# A minibinder against the ferric uptake regulation protein

An arginine stood out among the leucines of the binding site on the target, the ferric uptake regulation protein from Betaproteobacteria. Facing it was a 65-residue minibinder with four helices. All structures and binding outcomes here came from a prediction model, not from any assay.

Target sequence: MRPAPMDARERDSRDPALSATGLRLTQPRLRILEIFRDSPVRHLSAEDVHRRALELGLDIGLPTVYRVLGQFEQARLLLRSQLEGLRAVYELNPGDHHDHLVCVRCGRVEEFADAQIEARQEAVARQRGFELQHHRLALFGLCADCARLPREGGPQD

Starting binder: SSRIFDSFSDEQRRRIRAMLVSDLDEIRRRAGQMEGEERERFVGSPEYRREISLLRDVLDALRRR

Backbone model:
């Protein structure tokens, strides 16, 4: 038996046998993740995700898109940001999430990741009854180059 | 990498797995609300098998990492 033509992929939600049961078979979380994976554009609004879902023939409404994006943000699978007071956009949050070391003298920013720090943050939140959603950690000090320099702007005798 | 989950940490993979297991369980729960012969026809349908297979394939990939 040969597989259905390409139009079957676009019309999957309209199969009469499945429609008659009323059971929704499209998996919105899986499909929205795939939209981000396959997108040539890194930042997508909820409306962008919904439009892409419609183009793919997926039976996913805009309220469902908002709910799934919120779940993914809370799970730290997506990062949410806002462009100049406009609507929010989302992007994949890579698992190599890095915290920051910032030099207060020169402004150098170094990224780091430490699994023990991550585990302690999770444990502290859990111990106090919180479900940790995300964190931001920045450590401020002097980079190696600035730490070797003489103190700037000090008065001279 | 080409796979979405290769870039995720162990914690992110655990969180995705929990969500997809919940999705799989919901499909099976709703299918189980159908009566005998109708349910057997439904769970044997190509559409049902495809969605279950997709979920299982992703869940297996998440477990291997």

That arginine, target Arg29, began in a salt bridge with binder Asp23. Every substitution was made in the binder, and each mutant was compared with the running best, initially the starting design.

## The leucine patch and its edges

The first mutant combined S9H and L20V. Binder loop residue Ser9 had grazed target Gly95, and Leu20, in helix 2, had grazed target Leu30. The mutant was predicted to be much the weaker binder. The pose shifted, with His9 against target Pro94 and Val20 lacking a steady partner. Valine may have been too short to reach the target.

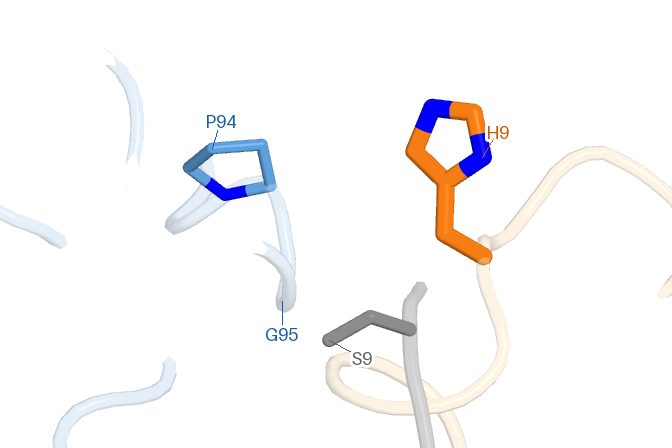
S9H near target Pro94 and Gly95, with the old side chain gray, the new one orange and target residues blue. Here and below, any dashes link polar atoms that lie close in one sampled model; a bond that most other predictions lack is treated as absent in the text.

I4L and E47D came next. Binder Ile4, in helix 1, had rested on target Leu33 and Arg37, while Glu47, in helix 4, lay near the like-charged target Asp15. The modelled complex was tighter, and this became the running best. In a shifted pose, Leu4 met target Leu30, Glu34 and Arg37, and Asp47 hydrogen-bonded to the backbone of target Ala20. Relief of charge repulsion may have helped, though neither substitution was isolated.

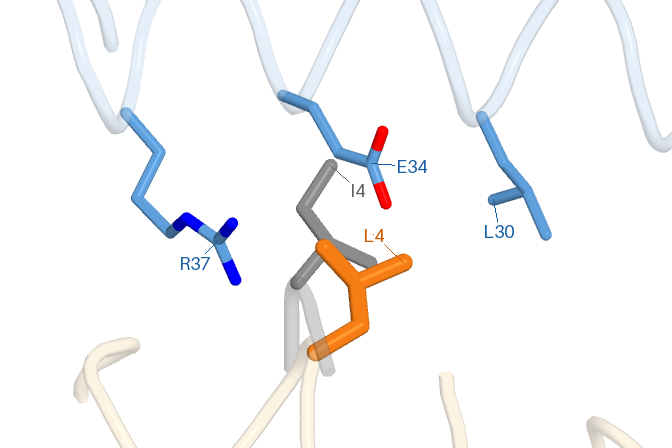
I4L near target Leu30, Glu34 and Arg37, with the old binder laid onto the new pose.

I16R and Y48V replaced binder Ile16, which lay on target Leu33 and Leu77, and Tyr48, which lay on target Leu23. The pair yielded a binder predicted to grip far less firmly. No reliable pose emerged. Burying a charge among leucines was plausibly costly, as was losing the aromatic ring.

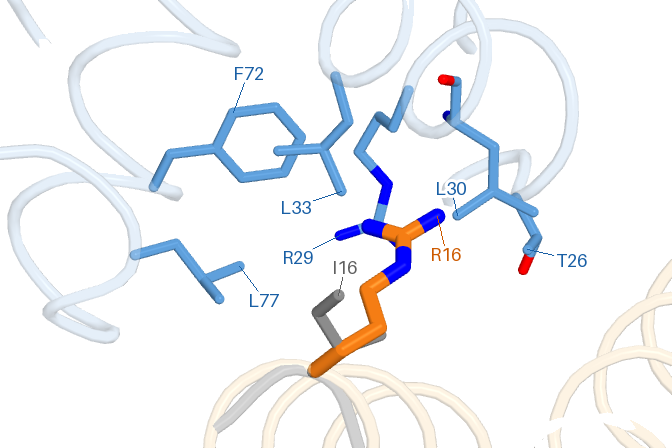
I16R laid onto the earlier pose, near target Arg29, Leu33, Phe72 and Leu77.

F8A was tried with E51D. Binder Phe8, in the loop, had touched target Arg37 and Leu92, and Glu51, in helix 4, had hydrogen-bonded to target Thr26. Binding dropped sharply, per model, and the binder could not be placed with confidence. Aspartate kept the charge, so the lost ring seemed the likelier cause.

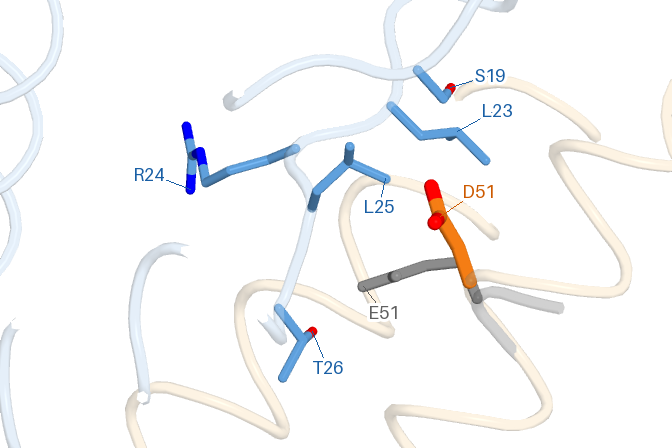
E51D laid onto the earlier pose, near target Leu23, Leu25 and Thr26.

## Around target Asn93 and Thr26

E11Y and L20F altered helix 2, where Glu11 had touched target Gly95 and Leu20 had brushed target Thr26. Together they produced a predicted gain in binding and were carried forward. Tyr11 hydrogen-bonded to target Asn93 and the Arg76 backbone, while Phe20 lay across target Thr26, Arg29 and Leu30. Both rings seemed to fill previously underused space.

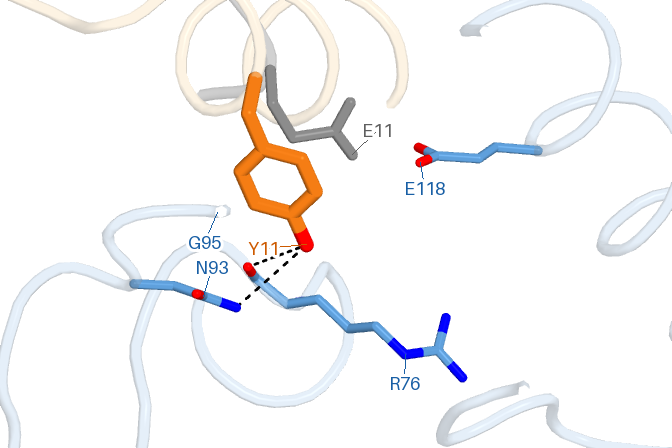
E11Y near target Arg76, Asn93 and Gly95, with the old binder laid onto the new pose.

S7E, F8Y and E51K followed. Binder Ser7 had touched target Arg37, Phe8 had touched Leu33 and Leu92, and Glu51 had met Leu23 and Thr26. The model estimated greatly diminished binding. The pose moved, with Glu7 near target Asp38, Tyr8 bonded to the Leu33 backbone and Lys51 still bonded to Thr26. Repulsion from Asp38 and a hydroxyl on a greasy surface were both possible costs.

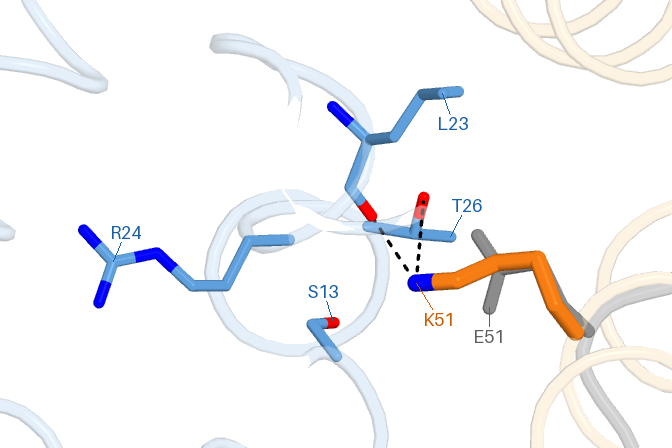
E51K near target Leu23, Arg24 and Thr26, with the old binder laid onto the new pose.

D23Q and E51D changed the binder's salt bridge to target Arg29 and its contact with target Leu23 and Thr26. The mutant was predicted to be neither stronger nor weaker and was set aside. Gln23 hydrogen-bonded to target Arg29, Thr26 and the Gly22 backbone, and Asp51 kept the glutamate's partners. Neutral hydrogen bonds apparently could replace the salt bridge, and tolerance of Asp51 pointed further toward F8A in the earlier loss.

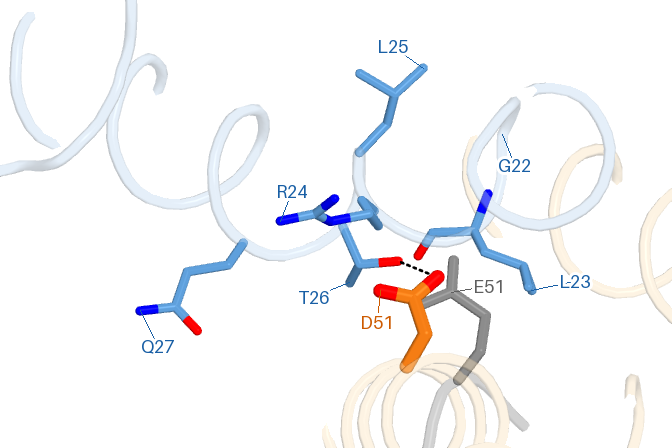
E51D near target Leu23, Leu25 and Thr26.

S7V and R15I replaced binder Ser7, beside target Arg37, and Arg15, which had touched target Leu77, bonded to the Ala75 backbone and paired with Glu122. The modelled complex was looser. In a shifted pose, Val7 still met Arg37, and Ile15 rested on Ala75 and Leu77. Both are beta-branched, which may have strained their helices.

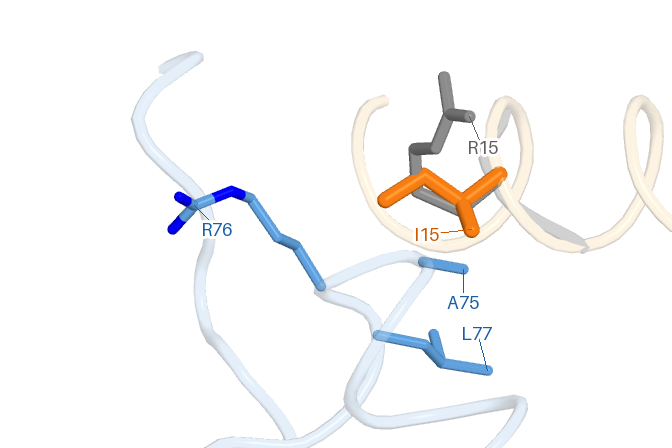
R15I near target Ala75, Arg76 and Leu77, with the old binder laid onto the new pose.

## The Arg37 and Arg29 surfaces

L4T and R14N replaced binder Leu4, on target Glu34 and Arg37, and Arg14, paired with target Glu118. They yielded a binder expected to grip just as firmly and were not kept. Thr4 made a backbone hydrogen bond to Arg37, and Asn14 had no lasting contact. Neither the leucine nor that salt bridge seemed essential.

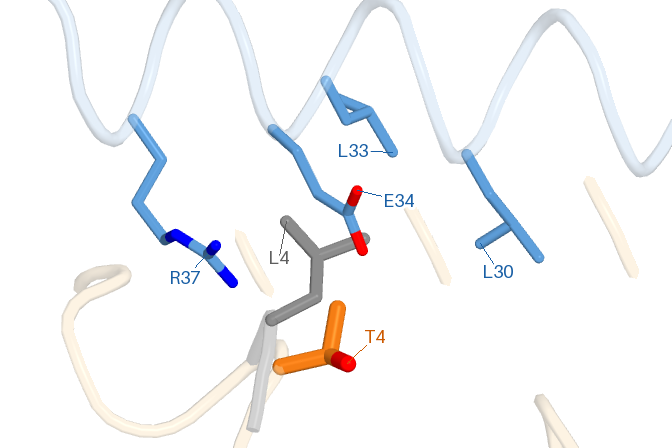
L4T near target Leu30, Leu33, Glu34 and Arg37.

F5H, D47L and L55M were tried together. Binder Phe5, Asp47 and Leu55 had touched target Leu30, Thr21 and Thr26, respectively. Predicted binding fell steeply. The pose shifted, Leu47 met target Asp15 and Leu18, and Met55 stayed on Thr26. His5 lost steady contact while binder Leu4 and Phe8 also shed partners, suggesting that polar histidine had loosened helix 1.

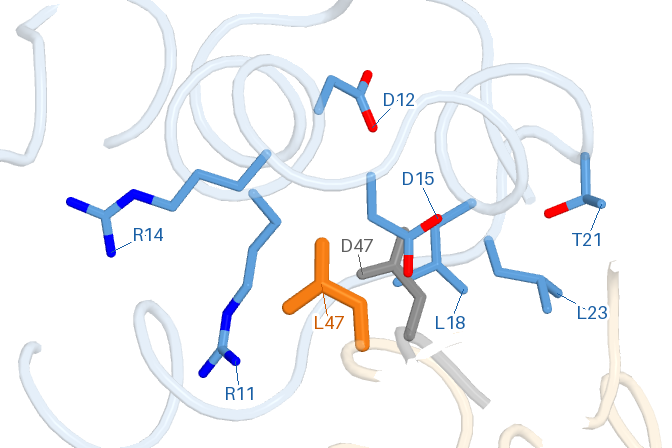
D47L near target Asp15, Leu18, Thr21 and Leu23.

R15L and M19I altered helix 2, where Arg15 had met target Ala75, Leu77 and Glu122, and Met19 had touched target Phe72. They produced no net change in predicted binding and were not kept. Ile19 reached target Arg29, Phe72, Ala75 and Leu77, but Leu15 retained only Leu77, and binder Tyr11 lost its hydrogen bonds. Gains and losses may have cancelled.

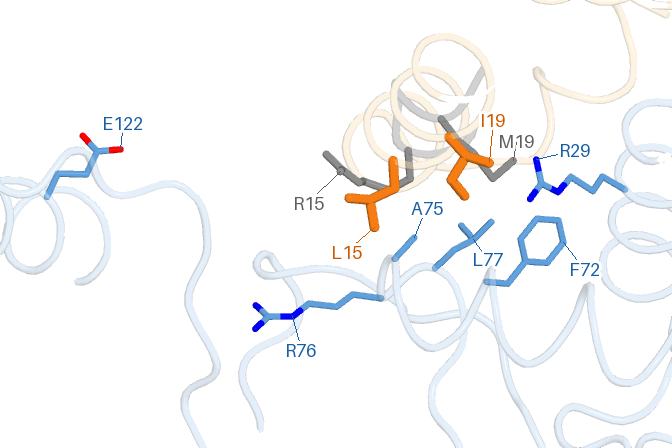
M19I and R15L near target Arg29, Phe72, Ala75, Leu77 and Glu122.

F20V and E51K replaced binder Phe20, on target Thr26, Arg29 and Leu30, and Glu51, bonded to target Thr26. The model estimated diminished binding. The pose moved, leaving Val20 on target Leu25 and Lys51 on Leu18 and Leu23, and the salt bridge to Arg29 broke. A smaller side chain at 20 or the reversed charge at 51 could have been responsible.

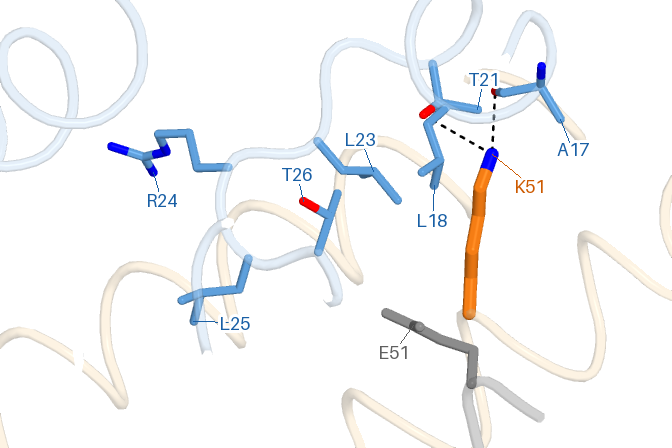
E51K near target Leu18, Leu23 and Thr26.

M19I returned with D23S and Q33A. Binder Met19 had touched target Phe72, Asp23 had paired with target Arg29, and Gln33 had no steady partner. This mutant was predicted to be the stronger binder and became the running best. Ile19 again reached Arg29, Phe72, Ala75 and Leu77, Ser23 hydrogen-bonded to Arg29, and Ala33 stayed clear of the target. Broader packing with binder Arg15 retained may have helped, though credit could not be divided.

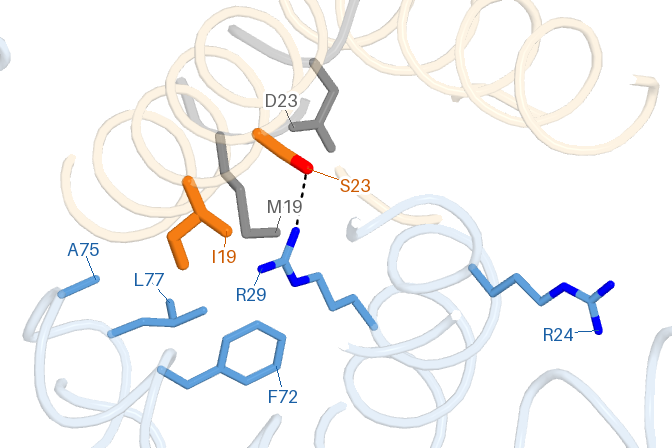
M19I and D23S near target Arg29, Phe72, Ala75 and Leu77.

## Binder helices 2 and 4

F20A and E51G removed the binder's ring from target Thr26, Arg29 and Leu30 and its carboxylate from Thr26. The modelled complex was looser. Ala20 held no steady contact, and Gly51 only skimmed target Gly22, Leu23 and Thr26. Lost packing and hydrogen bonds probably contributed, and glycine also tends to destabilize helices.

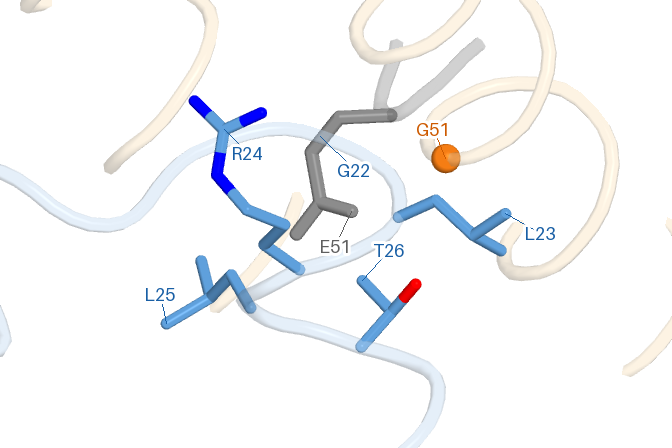
E51G near target Gly22, Leu23 and Thr26.

R15L was next paired with V21A. Binder Arg15 had met target Ala75 and Leu77, while Val21 had no steady partner. The resulting binder was predicted to grip just as firmly and was set aside. Leu15 kept Leu77, Ala21 remained free, and binder Tyr11 again lost its hydrogen bonds. Those polar contacts therefore seemed dispensable.

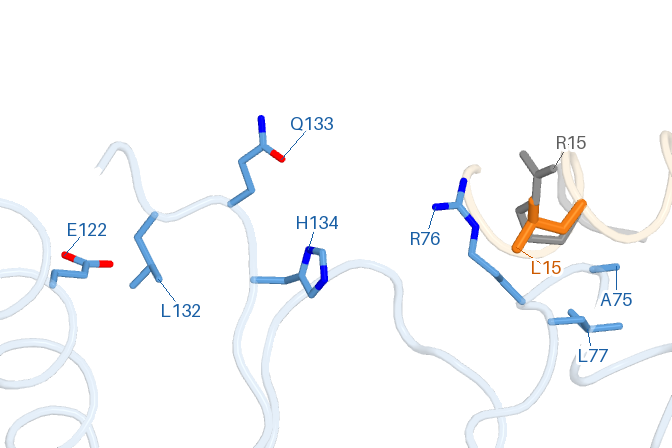
R15L near target Ala75, Arg76 and Leu77.

R14V, I19V and L55F were tried together. Binder Arg14 had no steady partner, Ile19 had spanned target Arg29, Phe72, Ala75 and Leu77, and Leu55 had touched target Thr26. Binding dropped sharply, per model. Val14 met target Ala115, Val19 lost Ala75 and Leu77, and Phe55 only grazed Thr26 and Arg29. Underfilling at 19 and a poorly fitting ring at 55 were plausible causes.

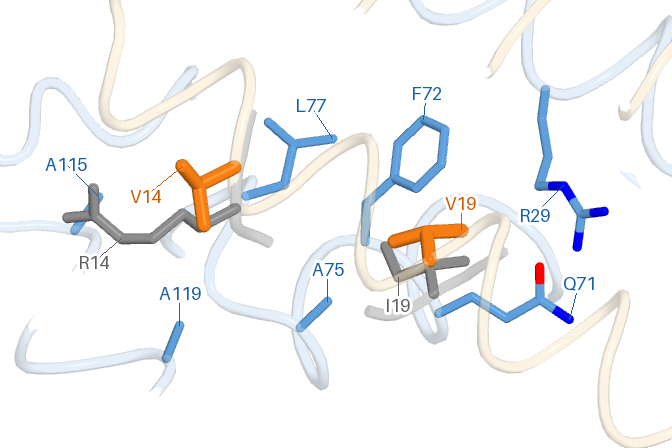
I19V and R14V near target Arg29, Phe72, Ala75, Leu77 and Ala115.

R14L and L54E replaced the binder's unpartnered Arg14 and its Leu54, which lay on target Thr26, Gln27 and Leu30. They produced no net change in predicted binding and were not kept. Leu14 found no partner, and Glu54 retained Thr26 and Gln27. These polar neighbors may have made a charge tolerable.

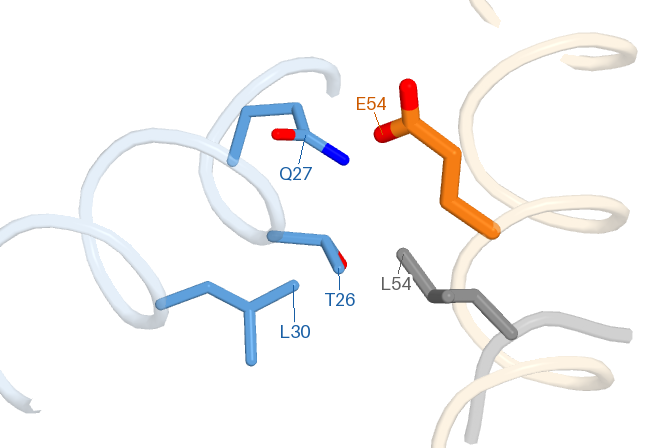
L54E near target Thr26, Gln27 and Leu30.

Y11H and S22N changed binder Tyr11, bonded to target Arg76 and Asn93, and the uncontacted Ser22. The model estimated unchanged binding, so the running best stood. His11 hydrogen-bonded to the backbone of target Gly95, and Asn22 remained free. Either polar ring apparently suited this edge.

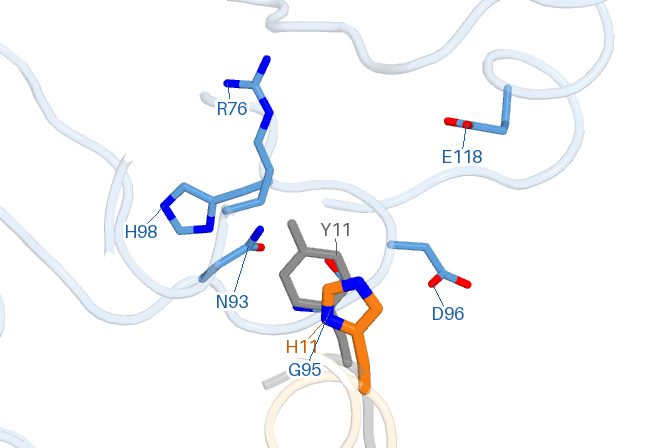
Y11H near target Arg76, Asn93 and Gly95.

R14K and L54M revisited the binder's free Arg14 and its Leu54, on target Thr26, Gln27 and Leu30. The mutant was predicted to be neither stronger nor weaker and was set aside. Lys14 had no steady partner, and Met54 touched Thr26 and Gln27. Contact with Leu30 from this position again seemed optional.

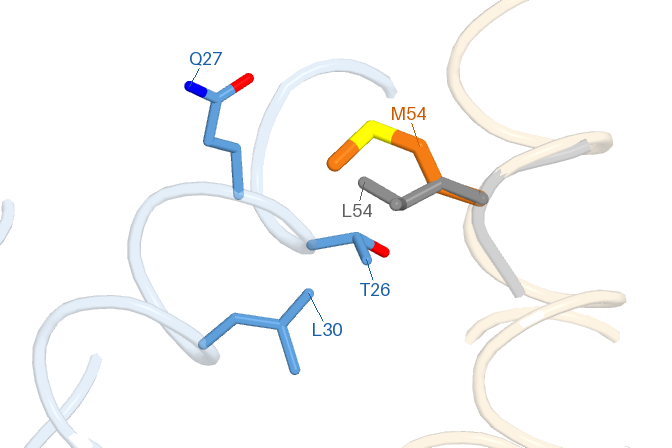
L54M near target Thr26, Gln27 and Leu30.

## What the target wants

The best design overall carried I4L, E11Y, M19I, L20F, D23S, Q33A and E47D. It was predicted to bind far better than the start, with a confidently modelled interface.

Final binder: SSRLFDSFSDYQRRRIRAIFVSSLDEIRRRAGAMEGEERERFVGSPDYRREISLLRDVLDALRRR

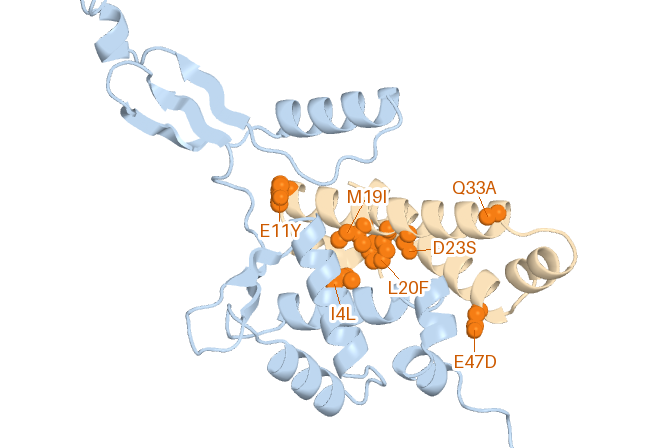
The final complex, with the target pale blue, the binder pale orange and side chains differing from the start as orange spheres.

Although substitutions were never tested singly, the predictions favored a hydrophobic core. Binder Phe5, Phe8 and Ile16 covered target Leu30, Leu33, Leu77 and Leu92, Ile19 filled the space by target Phe72, and Phe20 lay across target Thr26, Arg29 and Leu30. Binder Tyr48 and Leu55 added packing on target Leu23 and Thr26.

Around that core, the predictions favored a polar ring at binder position 11, a hydrogen-bond partner for target Arg29 at 23, and an acid facing target Thr26 at 51. Binder positions 4, 14 and 54 tolerated varied chemistry. The changes to avoid, each seen in mutants predicted to bind more weakly, were small side chains at 8, 19, 20 or 48, added polarity at 5, 8 or 16, lysine or glycine at 51, and a bulky ring at 55.